Designing a minibinder for a Corynebacterium Fido domain protein

The starting design was a 94-residue minibinder set against a Fido domain-containing protein from Corynebacterium, of which the sequence below may be a single domain.

Target: MNHYCLPPEEVIELNRQLIANDFNVLDRGKLEGALAAPIQTFGRQYLISSVFGRTAELLMMLINAHAFSDGNKRTAWVCAVTYLNLEGFDLVEIDAEVVADFVEDVALDLHDRDSIAVWFADHLA

Starting binder: MEEEKERPVTLPFKVETGHKIKARHYLLPGGLYRAVVEIDGKEIVSEERPPPDDPASLALFFIAFFLKEARERLGVDIPESEAYRIKPVKIKRR

Structure prediction before any mutation:
């Protein structure tokens, strides 16, 4: 049974390589919850019907889960972009400092899910 | 006589680091795959394991593999900010 936007073991490996540290997981349950939440269904329909909404939820949940010892923001970003790409959408090229500021704002609770979803929709290639 | 055939899976992976970096991946006979990372014209070839069989696993695997190989084999400094420059390209899978 596959409940996850992205496979947790591959997300753990991604984080391990981003931070170059083998001891990287603080809370696997929170990680798994963050990866499951965007694609929850009721009656075979996603509760979050928009791909951009699901991508936003993924970004928010991974940032706020604090599942890793380090690199939670970076990991959340790469995961969100990867999920969006797998769903058939590509972002325009965005300056890394603009992305870092955006992700920091998400971590500071300056965005809700809807504003993040709009942000992704506004940056499509 | 060559009995092994490369079946390339073109999964371009780009990281903008101030270095010219290319990554190519090939599915080999027998369920193995070959990864090639080229940094500033220098190639590293690795033949490790069966590729993941689902698109999400495959996408994340190649990103993690590139980061590991660049650091461990080539000594390429990937600053913390470079993660925000990772731009996965569309993955073609059959």
């Amino acid at each position: 049974m596959n409940h996850y936007c992205l496979p947790p073991e591959e997300v753990i490996e991604l984080n391990r390589q981003l931070i170059a540290n083998d001891f990287n997981v603080l809370d696997r349950g929170k990680l798994e919850g963050a990866l499951a939440a965007p694609i929850q269904t009721f009656g075979r329909q996603y509760l979050i019907s928009s791909v951009f909404g699901r991508t936003a939820e993924l970004l928010m949940m991974l940032i706020n889960a604090h599942a890793f010892s380090d690199g939670n923001k970076r990991t959340a970003w790469v995961c969100a972009v990867t999920y969006l790409n797998l769903e058939g959408f590509d972002l325009v090229e965005i300056d890394a400092e603009v992305v870092a500021d955006f992700v920091e704002d998400v971590a500071l609770d300056l965005h809700d899910r809807d504003s993040i979803a709009v942000w992704f929709a506004d940056h499509l290639a | 006589m060559e009995e092994e055939k490369e079946r390339p899976v073109t999964l371009p992976f780009k990281v903008e680091t101030g270095h010219k970096i290319k990554a190519r991946h090939y599915l080999l006979p027998g369920g193995l795959y070959r990864a090639v990372v080229e940094i500033d014209g220098k190639e590293i070839v690795s033949e490790e394991r069966p590729p993941p069989d689902d698109p999400a696993s495959l996408a994340l695997f190649f990103i993690a593999f590139f980061l590991k190989e660049a650091r461990e084999r080539l000594g390429v400094d990937i600053p913390e900010s470079e993660a925000y420059r990772i731009k996965p390209v569309k993955i073609k899978r059959r």

The binder's first helix lay along the target's Glu10 to Leu18 stretch, with binder Leu60 and Ile63 also reaching target Thr82 and Val78, respectively. Its second helix placed Tyr84 among target Arg74, Trp77, Ala96, Val99, Ala100 and Val103, and the following loop crossed target Val78, Val81 and Thr82.

All structures and effects here came from computation, not experiment. Each variant was compared with the parent sequence, meaning the best design up to that point. Swaps always refer to binder residues.

1. E80I changed a second-helix glutamate that rested against target Arg74, and V89D a loop valine that grazed target Asn85. The pair rendered the binder about as sticky as before in the prediction, and the parent sequence stayed. Ile80 still met Arg74, while Asp89 found no stable partner. Binder Arg85 gained a salt bridge to target Glu93, but packing on target Ala96 and Val81 was lost, so the changes may have cancelled.

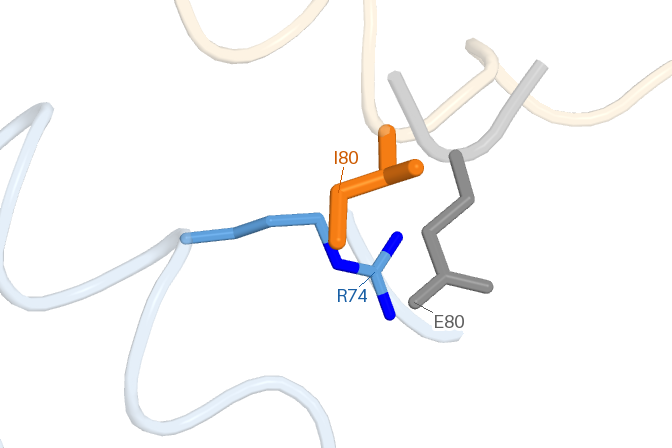
E80I beside target Arg74, with the old side chain gray, the new one orange and the target's residues blue. Throughout, dashed lines are the polar contacts of just the one model drawn; the discussion ignores those that don't recur across predictions.

2. Y84F removed the hydroxyl from the ring lying among target Arg74, Trp77, Ala96, Val99, Ala100 and Val103, while V89K replaced the valine near target Asn85. Predicted affinity climbed, and this variant became the parent sequence. Phe84 kept the tyrosine's contacts and added a hydrogen bond from its backbone to target Trp77, whereas Lys89 only brushed Asn85. A largely nonpolar pocket may prefer a ring without a hydroxyl, though the two swaps were not separated.

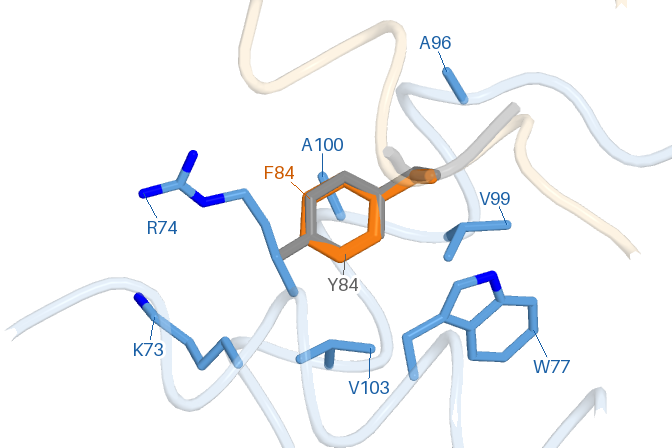
Y84F among target Arg74, Trp77, Ala96, Val99, Ala100 and Val103.

3. A56F enlarged a first-helix alanine that touched target Pro7, and D77Y replaced a loop aspartate at the fringe of target Ala20. Applied to the parent sequence, they strongly disfavored predicted binding and were dropped. Phe56 left Pro7 for target Leu6, Tyr83 and Leu86, and Tyr77 made no lasting contact. The new contacts did not explain the loss, but the bulky ring may have disturbed the seating of the helix.

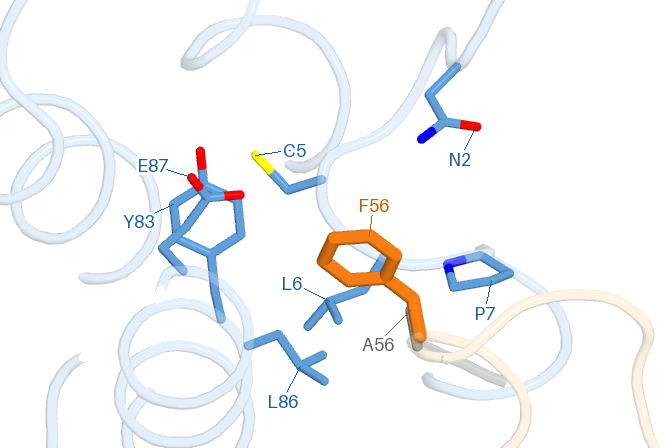
A56F near target Leu6, Pro7, Tyr83 and Leu86.

4. L60Y altered the first-helix leucine nestled among target Leu6, Glu10, Val11 and Thr82, and K68E reversed the charge of a lysine lying against target Gln17. These swaps seemed to hurt modelled binding badly and were not kept. No reliable bound arrangement emerged. Tyrosine may have been too large and polar for the leucine's niche, and the added acid may have suited this glutamate-bearing target helix poorly.

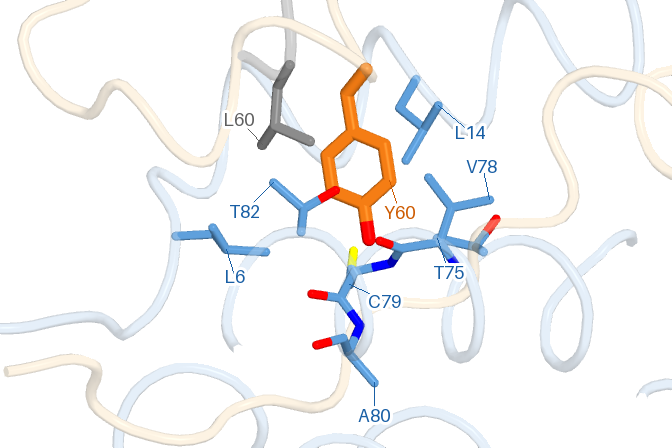
L60Y, overlaid on the parent's pose, near target Leu6, Leu14, Val78, Cys79 and Thr82.

5. L60F changed that same leucine, F84L the ring in the pocket by target Trp77, and P88V a loop proline resting on target Val81, Thr82 and Asn85. The outcome was a large loss of predicted binding, so the parent sequence stood. Phe60 gave up target Val11 and reached Leu14 and Cys79, while binder Ile63 lost target Val78. Leu84 no longer reached target Ala96 or Val103, and Val88 had only a backbone hydrogen bond to Asn85. All the new residues were hydrophobic, which suggested that shape mattered as well as greasiness.

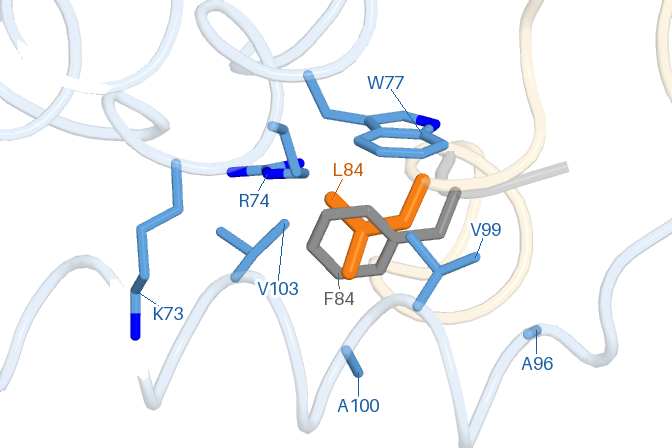
F84L among target Arg74, Trp77, Ala96, Val99, Ala100 and Val103.

6. Three swaps fell in the first helix: A59V at the edge of target Thr82 and Leu86, L60E in the niche by target Leu6 and Val11, and A64D against target Glu13. They rendered the binder far less sticky in the prediction and were discarded. The complex could not be modelled with confidence. Placing carboxylates near target Glu10 and Glu13 probably caused repulsion, and burying one in place of leucine would also cost it its surrounding water.

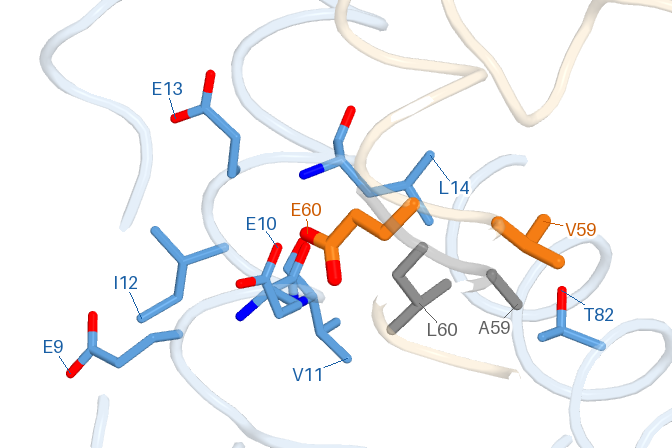
L60E and A59V, overlaid on the parent's pose, near target Glu10, Val11, Glu13, Leu14 and Thr82.

7. S57I replaced a serine touching target Glu10, L60K put a positive charge in the leucine's niche, and K68L changed the lysine on target Gln17. Predicted affinity fell steeply, and the parent sequence was retained. The binder's placement was uncertain. Although Lys60 might have paired with Glu10, this site apparently wanted nonpolar packing more than an opposite charge, and the other swaps may have contributed.

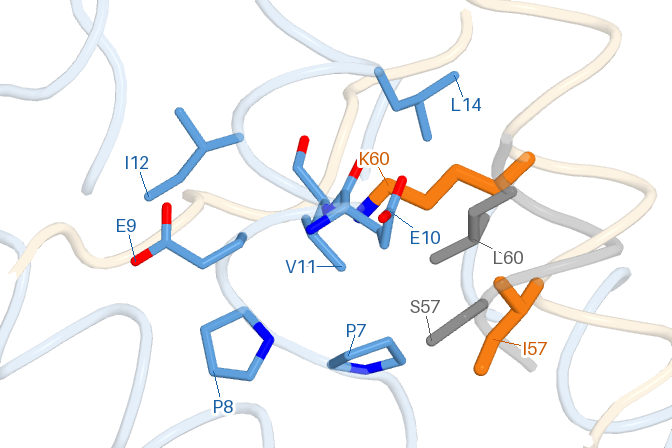
L60K and S57I, overlaid on the parent's pose, near target Pro7, Glu10, Val11 and Leu14.

8. P55I changed a first-helix proline that skimmed target Leu86, L60W enlarged the leucine between target Leu6 and Thr82, and F84I replaced the ring beside target Trp77. Together they heavily disfavored computed binding and were rejected. No trustworthy complex was obtained. Tryptophan could have overfilled one pocket while the shorter, branched isoleucine underfilled the other.

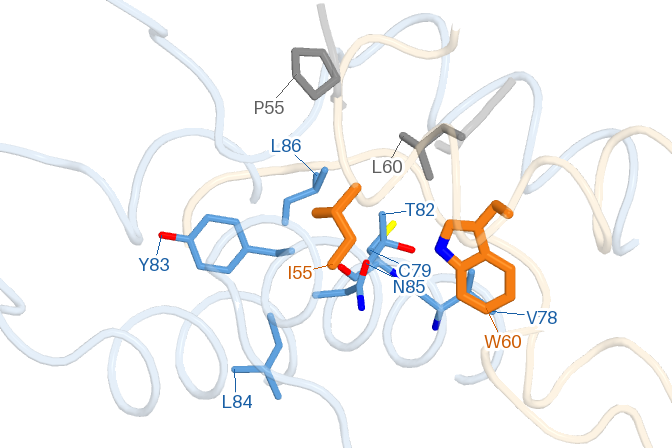
L60W and P55I, overlaid on the parent's pose, near target Val78, Cys79, Thr82 and Leu86.

9. R71I replaced a first-helix arginine that hydrogen-bonded to the side chain and backbone of target Gln17 and leaned on target Ala20. K89F changed the loop lysine near target Asn85. The pair seemed to do great harm to predicted binding and was set aside. The model settled on no dependable pose. An isoleucine side chain cannot donate hydrogen bonds, so a polar anchor had plausibly been removed.

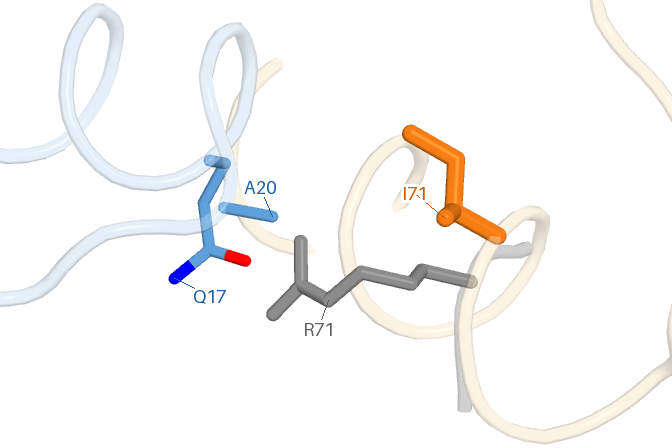
R71I beside target Gln17 and Ala20.

10. F61H changed a first-helix phenylalanine that made glancing contact with target Glu10, and K89F again replaced the lysine near target Asn85. The outcome was a loss of predicted binding, and neither swap was kept. His61 remained peripheral, Phe89 had no consistent partner, and binder Lys90 gained a salt bridge to target Asp90. These contacts left the loss unexplained. It was milder than in variant 9, however, which hinted that R71I had done additional damage there.

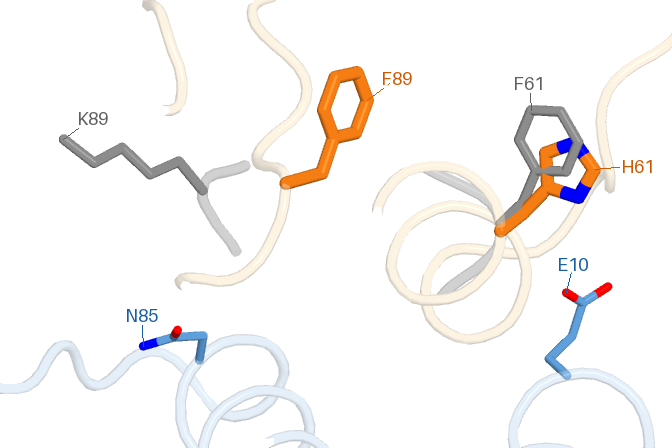
F61H and K89F near target Glu10 and Asn85.

11. K68R and R71G changed the two basic residues meeting target Gln17, and F84L again shortened the side chain in the pocket by target Trp77. This left the binder much less sticky in the model, and the parent sequence held. No convincing docked structure resulted. Glycine removed the arginine's hydrogen bonds and tends to loosen helices, and Arg68 apparently could not make up for this together with the missing ring at 84.

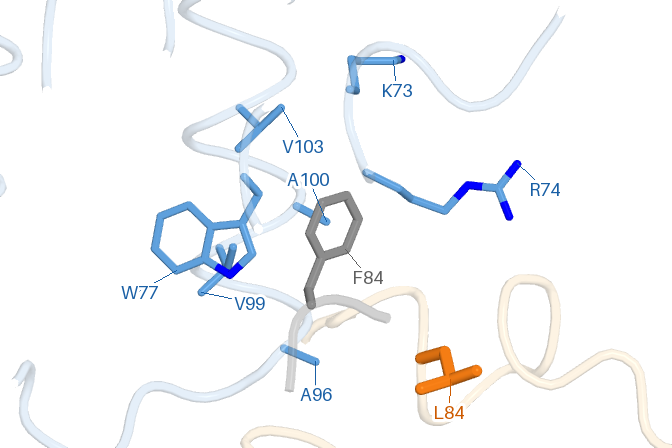
F84L, overlaid on the parent's pose, among target Arg74, Trp77, Ala96, Val99, Ala100 and Val103.

12. A56L enlarged the alanine on target Pro7, and I86V trimmed a loop isoleucine resting on target Val78. Expected affinity dropped sharply, so both were abandoned. The binding geometry was unresolved. As with phenylalanine in variant 3, a larger residue at 56 may have crowded the helix, while valine may have fallen short of Val78.

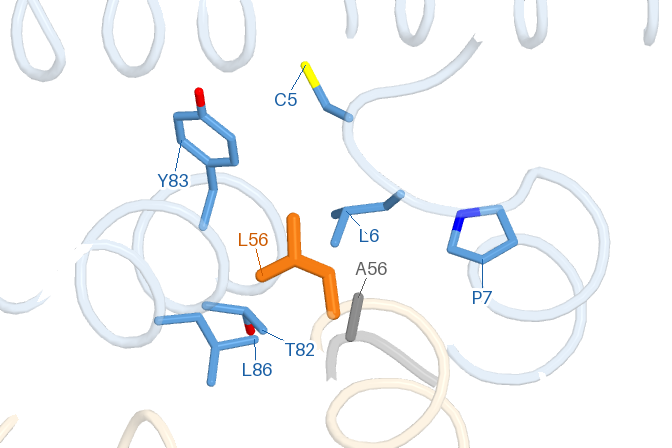
A56L near target Leu6, Pro7, Thr82, Tyr83 and Leu86.

13. A59L enlarged the alanine bordering target Thr82 and Leu86, A64I enlarged the one on target Glu13, and E80D shortened the acid against target Arg74. Applied to the parent sequence, they favored predicted binding, and this variant took its place. Leu59 now packed against Thr82 and Leu86, Ile64 spanned target Glu10, Glu13 and Leu14, and Asp80 formed a salt bridge with Arg74. Binder Lys90 gained hydrogen bonds to target Asn85 and Leu86, while binder Leu60 lost target Val11 and binder Ile63 lost target Leu14. Filled gaps and a better-placed charge probably helped, but no single swap could be credited.

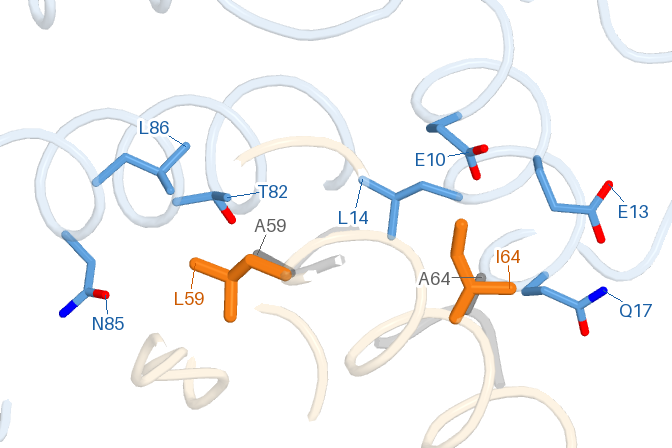
A64I and A59L against target Glu10, Glu13, Leu14, Thr82 and Leu86.

14. L59F changed the new leucine on target Thr82 and Leu86, L60M its neighbor on target Leu6, Pro7, Glu10 and Thr82, and F84S the pocket ring by target Trp77. The set seemed to hurt computed binding severely and was not adopted. Phe59 kept the same partners, but Met60 shifted to target Glu10, Val11 and Leu14, and Ser84 touched only Trp77. Binder Ile63, Lys87 and Pro88 also lost contacts, although Ala56 and Arg85 gained some. The vacated pocket was a likely contributor.

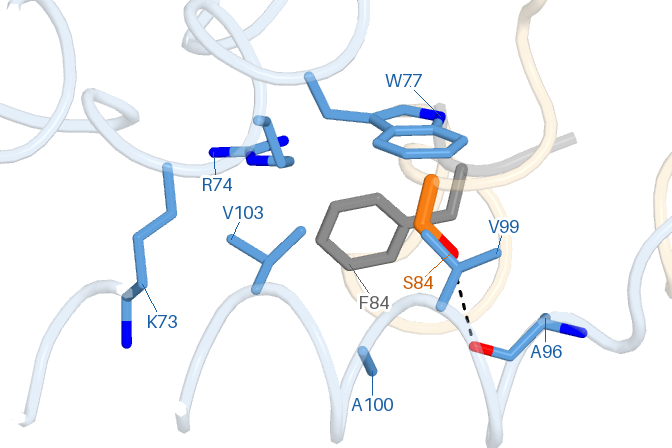
F84S among target Arg74, Trp77, Ala96, Val99 and Ala100.

15. L67V shortened a first-helix leucine on target Gln17 and Leu18, F84W enlarged the ring beside target Trp77, and K87F replaced a loop lysine hydrogen-bonded to the backbone of target Leu91. The outcome was a major loss of predicted binding, leaving the parent sequence unchanged. Val67 kept its partners, Trp84 additionally reached target Lys73 and Val103, and Phe87 exchanged the hydrogen bond for packing on target Trp77, Leu91 and Ile94. Binder Ile64 lost target Glu10. Broader contact was not enough, perhaps because the rings strained the fit or because valine suits helices poorly.

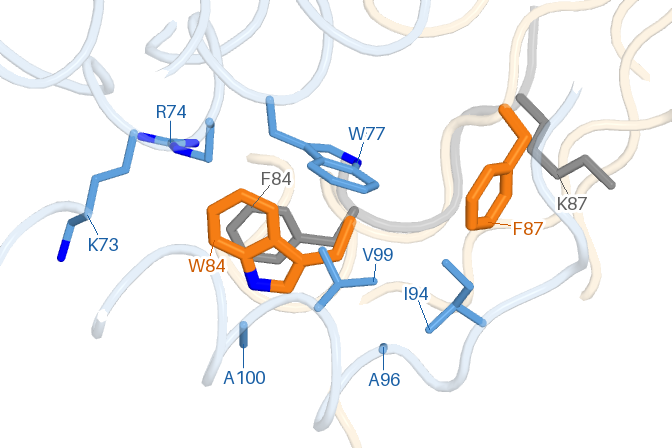
F84W and K87F near target Lys73, Arg74, Trp77, Ile94 and Val99.

16. L59A reversed the enlargement at target Thr82 and Leu86, A83L changed a second-helix alanine on target Arg74, and K89P replaced a lysine that by now formed a salt bridge with target Asp90. They rendered the binder far less sticky in the prediction and were not retained. Ala59 hardly reached its neighbors, Leu83 added target Leu18, and Pro89 had no steady partner. Binder Arg93 gained a hydrogen bond, but binder Ile64, Ile86 and Pro88 each lost an interaction. Proline may have reshaped the loop while the smaller Ala59 weakened the helix's packing.

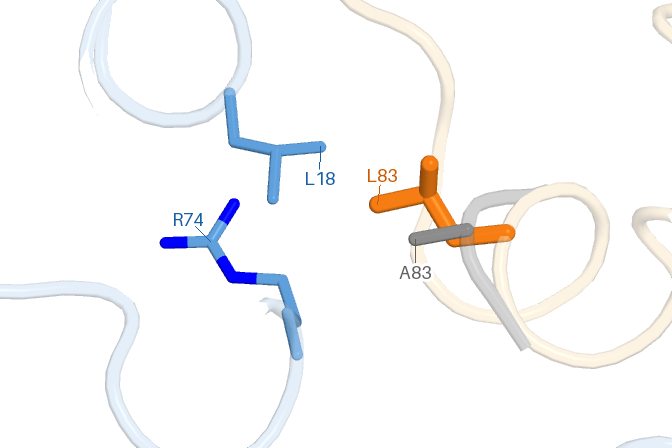
A83L beside target Leu18 and Arg74.

The best design overall was variant 13, which carried Y84F, V89K, A59L, A64I and E80D. Its predicted binding was far better than that of the start, and its interface was modelled with confidence.

Final binder: MEEEKERPVTLPFKVETGHKIKARHYLLPGGLYRAVVEIDGKEIVSEERPPPDDPASLLLFFIIFFLKEARERLGVDIPDSEAFRIKPKKIKRR

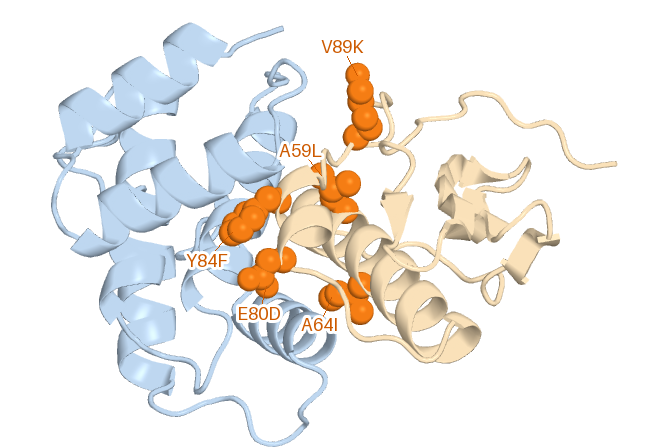
The final complex, with the target pale blue, the binder pale orange and the side chains that differ from the start as orange spheres.

Because swaps always came in groups, the preference at any one position remained an inference. The predictions favored medium-sized aliphatic side chains along the binder's first helix: Leu59 and Ile63 by target Thr82, Leu60 by target Leu6 and Pro7, Ile64 by target Leu14, and Leu67 by target Leu18. On the second helix they favored phenylalanine at 84 in the pocket by target Trp77. In the loop, binder Ile86 and Pro88 covered target Val78, Val81 and Thr82. Polar partners completed the favored interface, with binder Arg71 meeting target Gln17, binder Asp80 meeting target Arg74, binder Lys87 meeting the backbone of target Leu91, and binder Lys89 meeting target Asp90.

The predictions disfavored every variant that replaced binder Leu60, Arg71 or Phe84, or that enlarged Ala56. They also argued against adding acids opposite target Glu10 and Glu13, and against bulky rings introduced merely to widen contact.